# Nanobody substitutions against a Flavobacteriales helix-turn-helix regulator

The target is a helix-turn-helix transcriptional regulator from Flavobacteriales, possibly a single domain of it.

Target sequence: MVDKIDFQKALGRRIKDLRETKNVSQAELAALCNFEKSNMNRIESGKTCPSSYTLYKISTALEVKLSEVTSVIS

Starting nanobody, numbered sequentially: EVQLVESGGGLVQPGGSLRLSCAASDYTSNIDLMGWYRQAPGKGREFVAAILTDGSTAYADSVKGRFTISRDNSKNTVYLQMNSLRAEDTAVYYCAARGSGGGGFGYWGQGTQVTVSS

Backbone model:
Amino acid sequence: MVDKIDFQKALGRRIKDLRETKNVSQAELAALCNFEKSNMNRIESGKTCPSSYTLYKISTALEVKLSEVTSVIS
Amino acid sequence: EVQLVESGGGLVQPGGSLRLSCAASDYTSNIDLMGWYRQAPGKGREFVAAILTDGSTAYADSVKGRFTISRDNSKNTVYLQMNSLRAEDTAVYYCAARGSGGGGFGYWGQGTQVTVSS
Repeated sequence: MVDKIDFQKALGRRIKDLRETKNVSQAELAALCNFEKSNMNRIESGKTCPSSYTLYKISTALEVKLSEVTSVIS
Repeated sequence: EVQLVESGGGLVQPGGSLRLSCAASDYTSNIDLMGWYRQAPGKGREFVAAILTDGSTAYADSVKGRFTISRDNSKNTVYLQMNSLRAEDTAVYYCAARGSGGGGFGYWGQGTQVTVSS
């Protein structure tokens, strides 16, 4: 079982990797998700655990499947 | 269907200023996010700035402090004030808009050329 903090870090890194692969800045992703940039930074650095709806908004903004965003386990 | 019309592009010397405008032709649509992207020759399209209907703004780090985005919600029009222009700002600037359904930008303008050259 992965610890919550380790899970948050893995999820944040995955989001950052997907965003950078899509050539989307943190500011742009925050705008698309109606987030403040500081909230997006906290998510990507693993300092907060986003809700499933937040992950859905991120996946939609990046034009990837939600499964790609959550593919941080194993 | 929303159509976006950009204006205000042109040729300007380094250090100069330009103001871009983008009007949505169908302002009965629920547009909740408008913004600007740019594409330099041989490069991918790059995010510049965006503004929500509540006035919240986002900027690319490369333009922060030099560019200002503003919006007239009554006209579904967005403006980009570009100050302290540099050669690397040379690009075709595209207006983009999103309806209230979320996701990415679904409406795009034809683009307006901005050239910064001495």

Every structure and effect described here is a prediction, and none has been measured.

## G104R

The variant with G104R is a stronger predicted binder than the starting nanobody. Gly104, in CDR3, only grazes target Leu32 and Thr60. Arginine hydrogen bonds to the backbone of target Ala61 and lies against Glu63, forming a salt bridge. Its length and positive charge probably let it reach partners that glycine cannot. This variant becomes the template, the best design so far, on which new substitutions are made and judged.

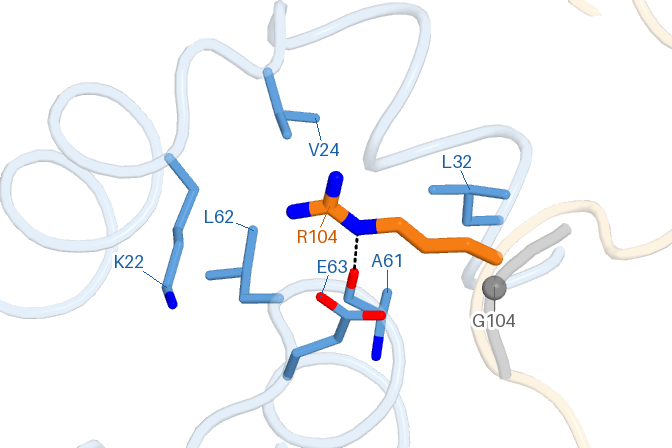
G104R near target Leu32, Ala61 and Glu63, with the old side chain gray, the new one orange and target residues blue. Each close-up shows one of several predicted models, with close polar atoms joined by dashes; the text goes by what most predictions agree on, which may be fewer bonds.

## G103S

In the calculations, G103S leaves binding about unchanged. Gly103, also in CDR3, brushes target Leu32 and Thr60, whereas serine rests against Thr60 and hydrogen bonds to its backbone. The new bond may only repay the cost of displacing water. The template keeps glycine.

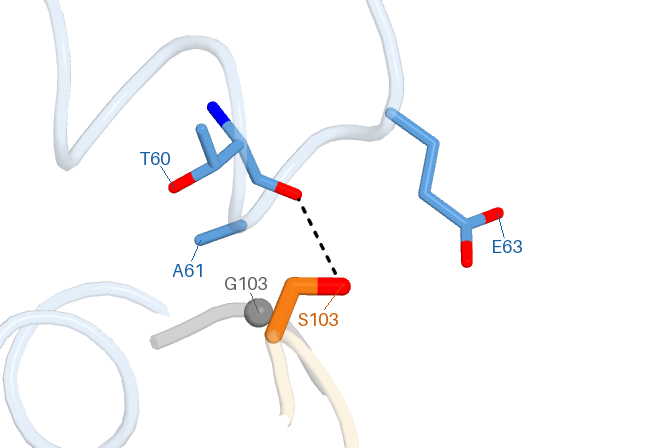
G103S near target Thr60, Ala61 and Glu63.

## S100I

Against the template, S100I is predicted to be roughly equivalent. Neither side chain at this CDR3 position makes lasting contact with the target. Elsewhere, binder Arg104 settles against target Ala61 but loses its salt bridge, and binder Arg98 loses a hydrogen bond to target Asn34. These shifts have little net effect, and Ser100 stays.

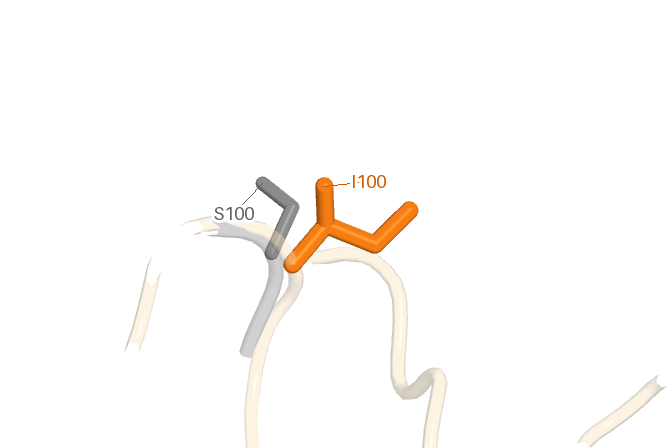
S100I, with no target residue close enough to draw.

## R104K

The variant with R104K is comparable to the template in predicted binding. Lysine preserves the packing and salt bridge with target Glu63 but lacks arginine's hydrogen bond to the Ala61 backbone. That bond therefore seems dispensable, though Arg104 is retained.

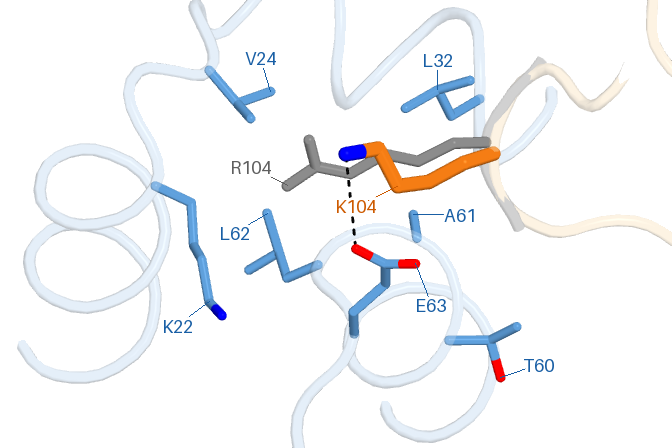
R104K near target Ala61, Leu62 and Glu63.

## L33F

L33F is predicted to weaken binding. Leu33, in CDR1, sits against target Leu32, and phenylalanine extends the contact to Ala31. However, binder Arg98 loses its hydrogen bond to target Asn34. The larger ring may unsettle its neighbors, and the template keeps leucine.

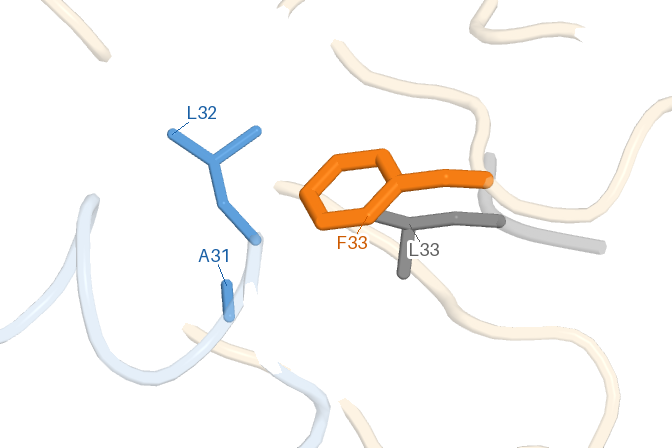
L33F near target Ala31 and Leu32.

## L52D and D54S

Compared with the template, L52D with D54S comes out stronger in the model. In CDR2, Leu52 leans on target Asn34, while aspartate only skims it. Position 54 has no persistent target contact before or after. The contacts do not explain the gain, and neither substitution can be credited alone. Both enter the template.

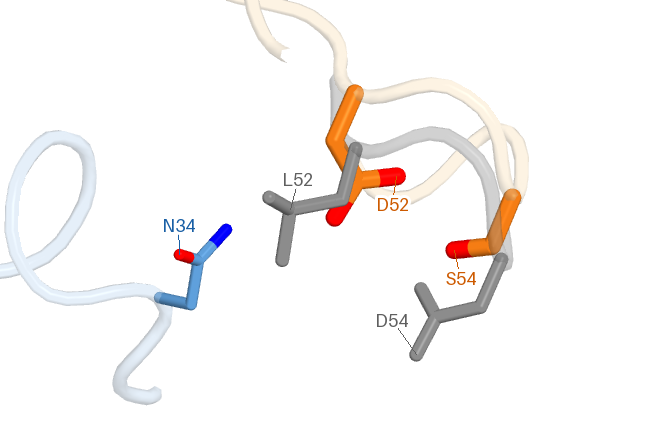
L52D and D54S near target Asn34.

## D52Y and R104I

The variant with D52Y and R104I is expected to bind about as well as the template. Where Asp52 hardly reaches target Asn34, tyrosine lies against it and hydrogen bonds to the backbones of Ala31 and Asn34. Ile104 contacts target Ala61 and Glu63 but gives up arginine's hydrogen bond and salt bridge. A gain may offset a loss, or both changes may be neutral. Neither is kept.

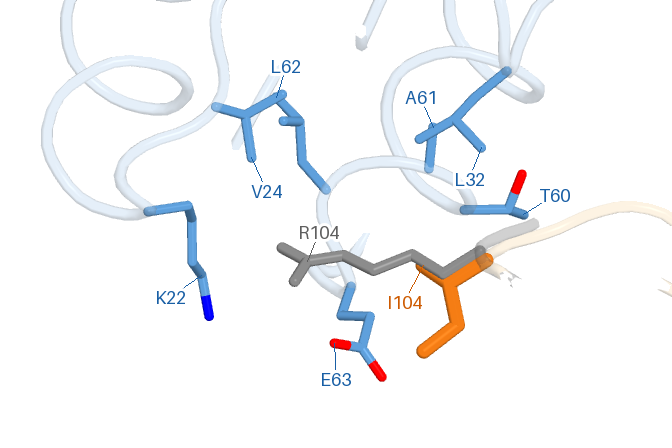
R104I near target Ala61, Leu62 and Glu63.

## R98I

In the calculations, R98I weakens binding sharply. Arg98, in CDR3, lies along target Leu32 and hydrogen bonds to its backbone, whereas isoleucine makes no sustained target contact. Leu32 lies at the end of a helix, where backbone carbonyls are often free to accept hydrogen bonds. A long donor probably suits this spot in a way a short hydrophobic side chain cannot. Arg98 stays.

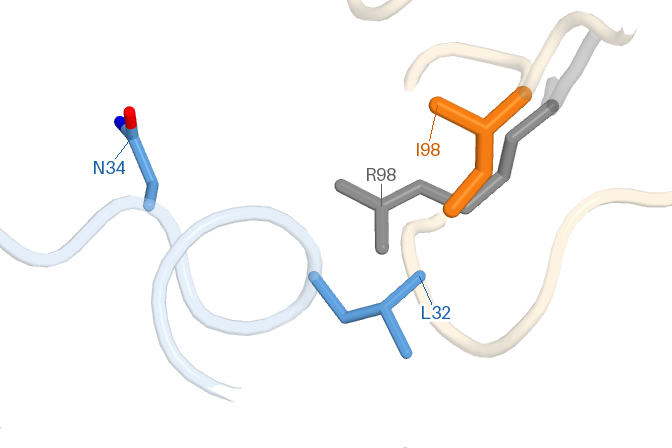
R98I near target Leu32 and Asn34.

## A58N

Against the template, A58N is predicted to be stronger. Ala58, in CDR2, makes only glancing contact with target Ala27 and Ala31. Asparagine fits against Ala30 and Ala31, and the binder's framework Phe47 also gains contact with Ala31. No new hydrogen bond appears, so the benefit probably comes from a closer fit to this alanine-rich helix. Asn58 joins the template.

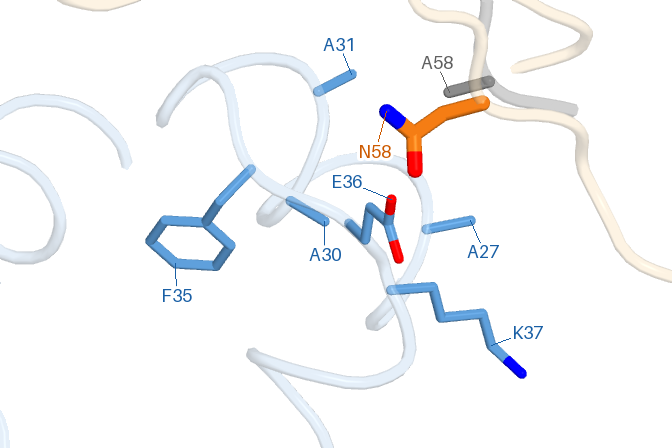
A58N near target Ala27, Ala30 and Ala31.

## R98A and G103A

The variant with R98A and G103A is a much weaker predicted binder than the template. Ala98 loses arginine's contact with target Leu32 and its hydrogen bonds to the Leu32 backbone and Asn34. Ala103 meets target Thr60 more firmly than glycine does, and binder Leu33 gains contact with target Ala31. Given R98I, losing arginine is the likely cause, although G103A is not tested alone. Both are dropped.

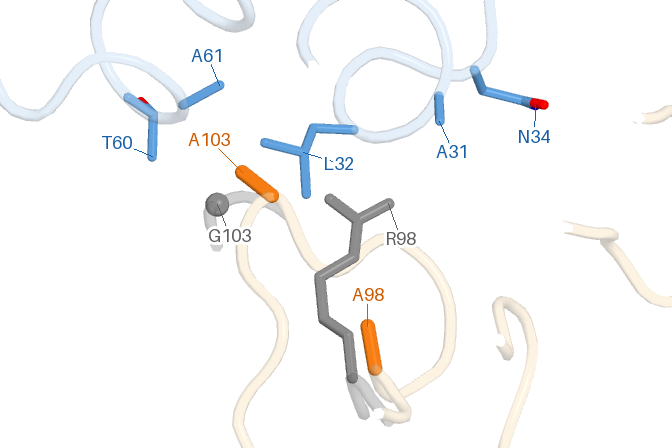
R98A and G103A near target Leu32, Asn34 and Thr60.

## G103M

G103M is predicted to weaken binding greatly. Glycine lightly touches target Leu32, Thr60 and Ala61. Methionine presses against Thr60, while binder Arg98 loses its packing against target Leu32. Since serine was tolerated, a bulky side chain may be displacing the CDR3 loop. Gly103 remains.

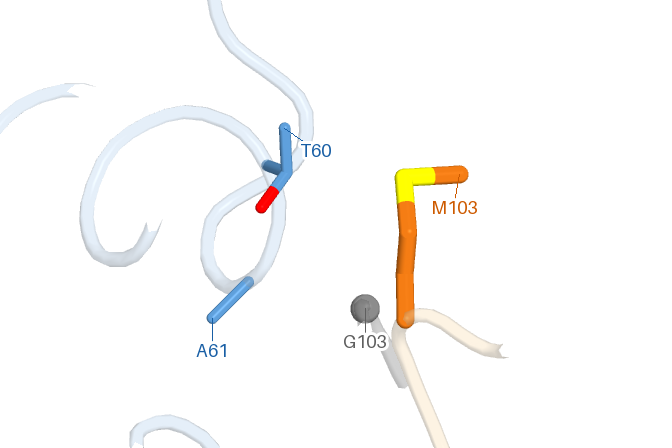
G103M near target Thr60 and Ala61.

## R98Y and R104Q

Compared with the template, R98Y with R104Q is far weaker in the model. The template's arginines engage target Leu32 and Asn34 from position 98, and Ala61 and Glu63 from position 104. The variant cannot be placed reliably on the target, so its contacts are unknown. The result fits the earlier losses at position 98, but the two effects cannot be separated. Both arginines stay.

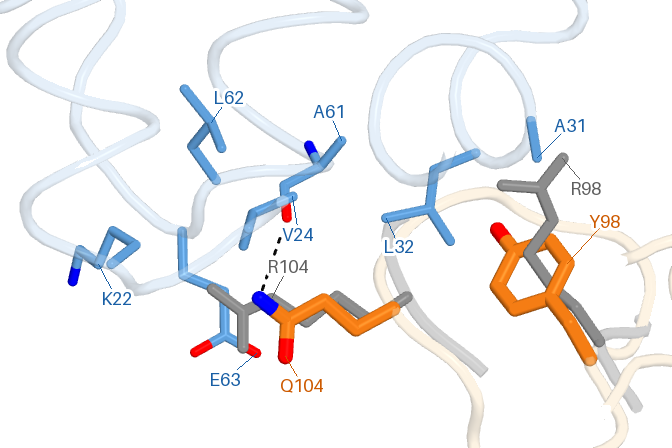
R98Y and R104Q near target Leu32, Ala61 and Glu63.

## D52N

The variant with D52N roughly matches the template in predicted binding. Asparagine turns aspartate's faint contact with target Asn34 into a hydrogen bond, while binder Arg98 loses its own bond to that residue. This looks like an even exchange, and it suggests that a negative charge at position 52 is unnecessary. Asp52 is retained.

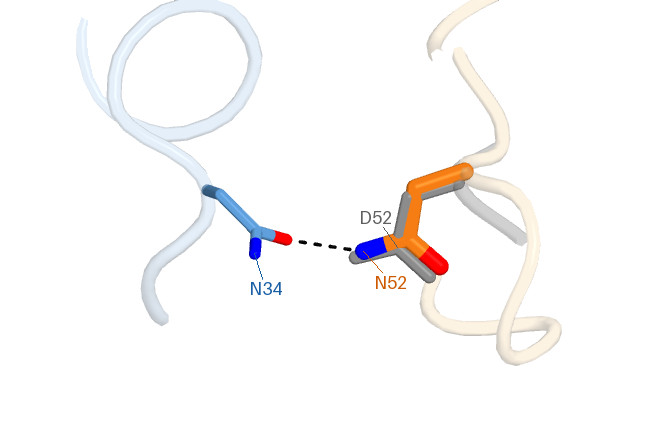
D52N near target Asn34.

## F105Y

In the calculations, F105Y weakens binding. Both rings at this CDR3 position rest on target Leu32, but with tyrosine, binder Arg98 no longer packs against that leucine. The added hydroxyl finds no target partner and may disturb the arrangement of side chains there. The template keeps Phe105.

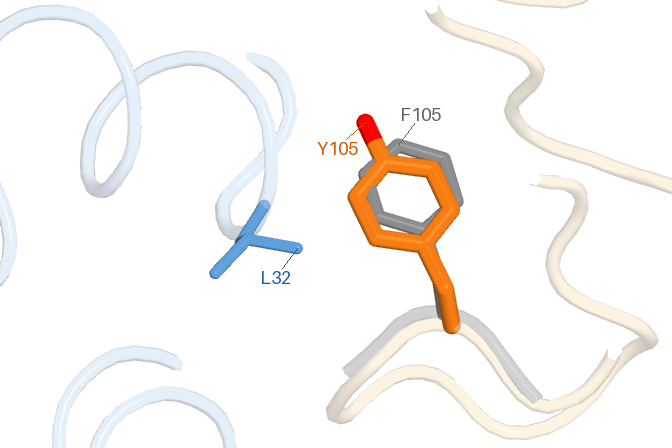
F105Y near target Leu32.

## G103F

Against the template, G103F is predicted to be weaker. Phenylalanine replaces glycine's light contacts with packing against target Thr60, as methionine does. Bulk again seems unwelcome, although the ring costs less than methionine, so size alone cannot explain the penalty. Glycine stays.

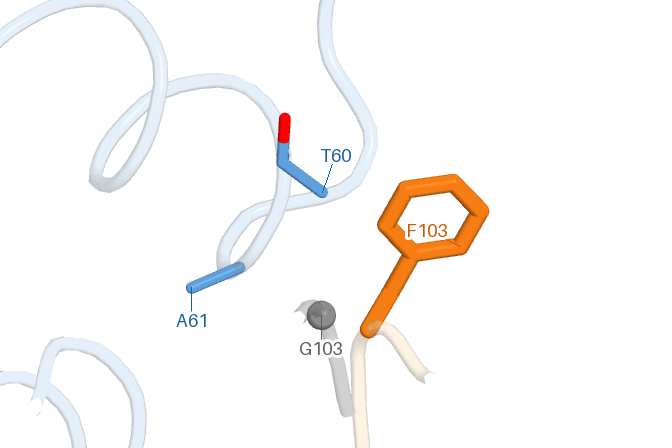
G103F near target Thr60 and Ala61.

## F105M

The variant with F105M is comparable to the template in predicted binding. Methionine touches target Leu32 more lightly than phenylalanine does, yet little is lost. Taken with F105Y, this suggests that nonpolar character matters more here than an aromatic ring. Phe105 is retained.

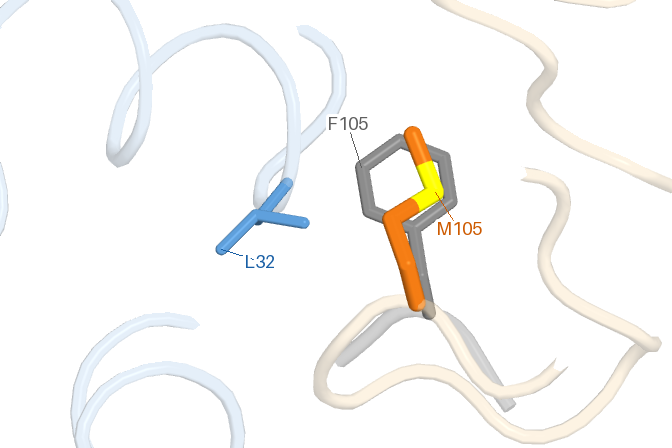
F105M near target Leu32.

## L33F and N58I

L33F with N58I is predicted to weaken binding severely. In the template, Leu33 contacts target Leu32, and Asn58 contacts target Ala30 and Ala31. The variant yields no trustworthy complex from which to read new contacts. L33F alone hurt an earlier template less, so branched Ile58 may add to the damage, but it is not tested separately. Neither substitution is kept.

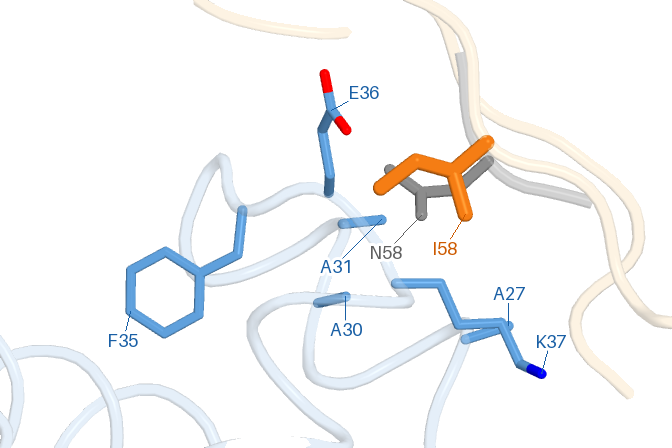
N58I near target Ala27, Ala30 and Ala31.

## Y59G

Compared with the template, Y59G is about equivalent in the model. Tyrosine and glycine at this CDR2 position both make only marginal contact with target Ala27, so the ring appears to contribute little to the interface. Tyr59 stays.

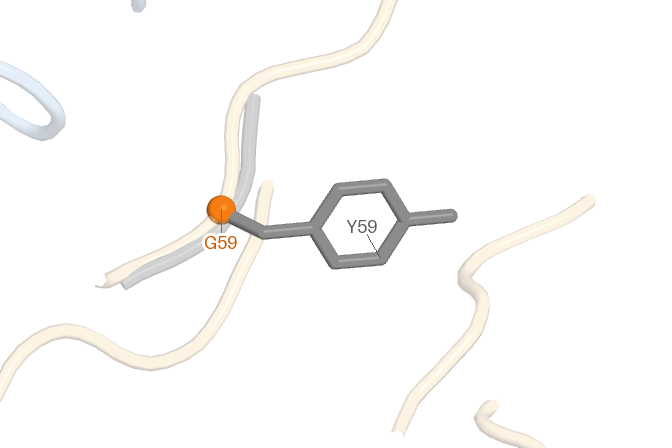
Y59G, with no target residue close enough to draw.

## The final design

The best design carries L52D, D54S, A58N and G104R. It is predicted to bind far better than the starting nanobody, with moderate confidence in the modelled interface.

Final sequence: EVQLVESGGGLVQPGGSLRLSCAASDYTSNIDLMGWYRQAPGKGREFVAAIDTSGSTNYADSVKGRFTISRDNSKNTVYLQMNSLRAEDTAVYYCAARGSGGGRFGYWGQGTQVTVSS

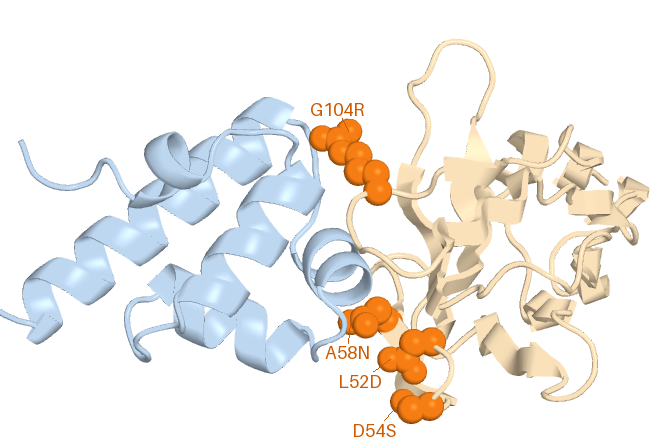
The final complex, with the target pale blue, the binder pale orange and the side chains that differ from the start as orange spheres.

## What this target wants from a binder

The predictions favor an interface centered on target Leu32, surrounded by binder Leu33, Arg98 and Phe105. Arg98 also hydrogen bonds to the Leu32 backbone and target Asn34, and every variant lacking it fares far worse. Position 33 prefers leucine to phenylalanine, while position 105 accepts nonpolar phenylalanine or methionine.

At binder position 104, the predictions favor arginine or lysine reaching target Glu63, although charge is not shown to be essential. Asparagine at 58 fits target Ala30 and Ala31 better than alanine does. Asp52 and Ser54 are favored as a pair, with asparagine equally acceptable at 52. Positions 59 and 100 tolerate the changes tried.

The binder's framework supplies further contacts that no substitution tests: Tyr37 hydrogen bonds to target Glu28, Phe47 covers target Ala27, Glu28 and Ala31, and Asp61 forms a salt bridge with target Lys37.

The predictions argue against replacing Arg98, putting phenylalanine at 33 or adding a hydroxyl to the ring at 105. They also favor keeping position 103 small, as glycine or serine, because bulky side chains there gain contact with target Thr60 yet weaken predicted binding.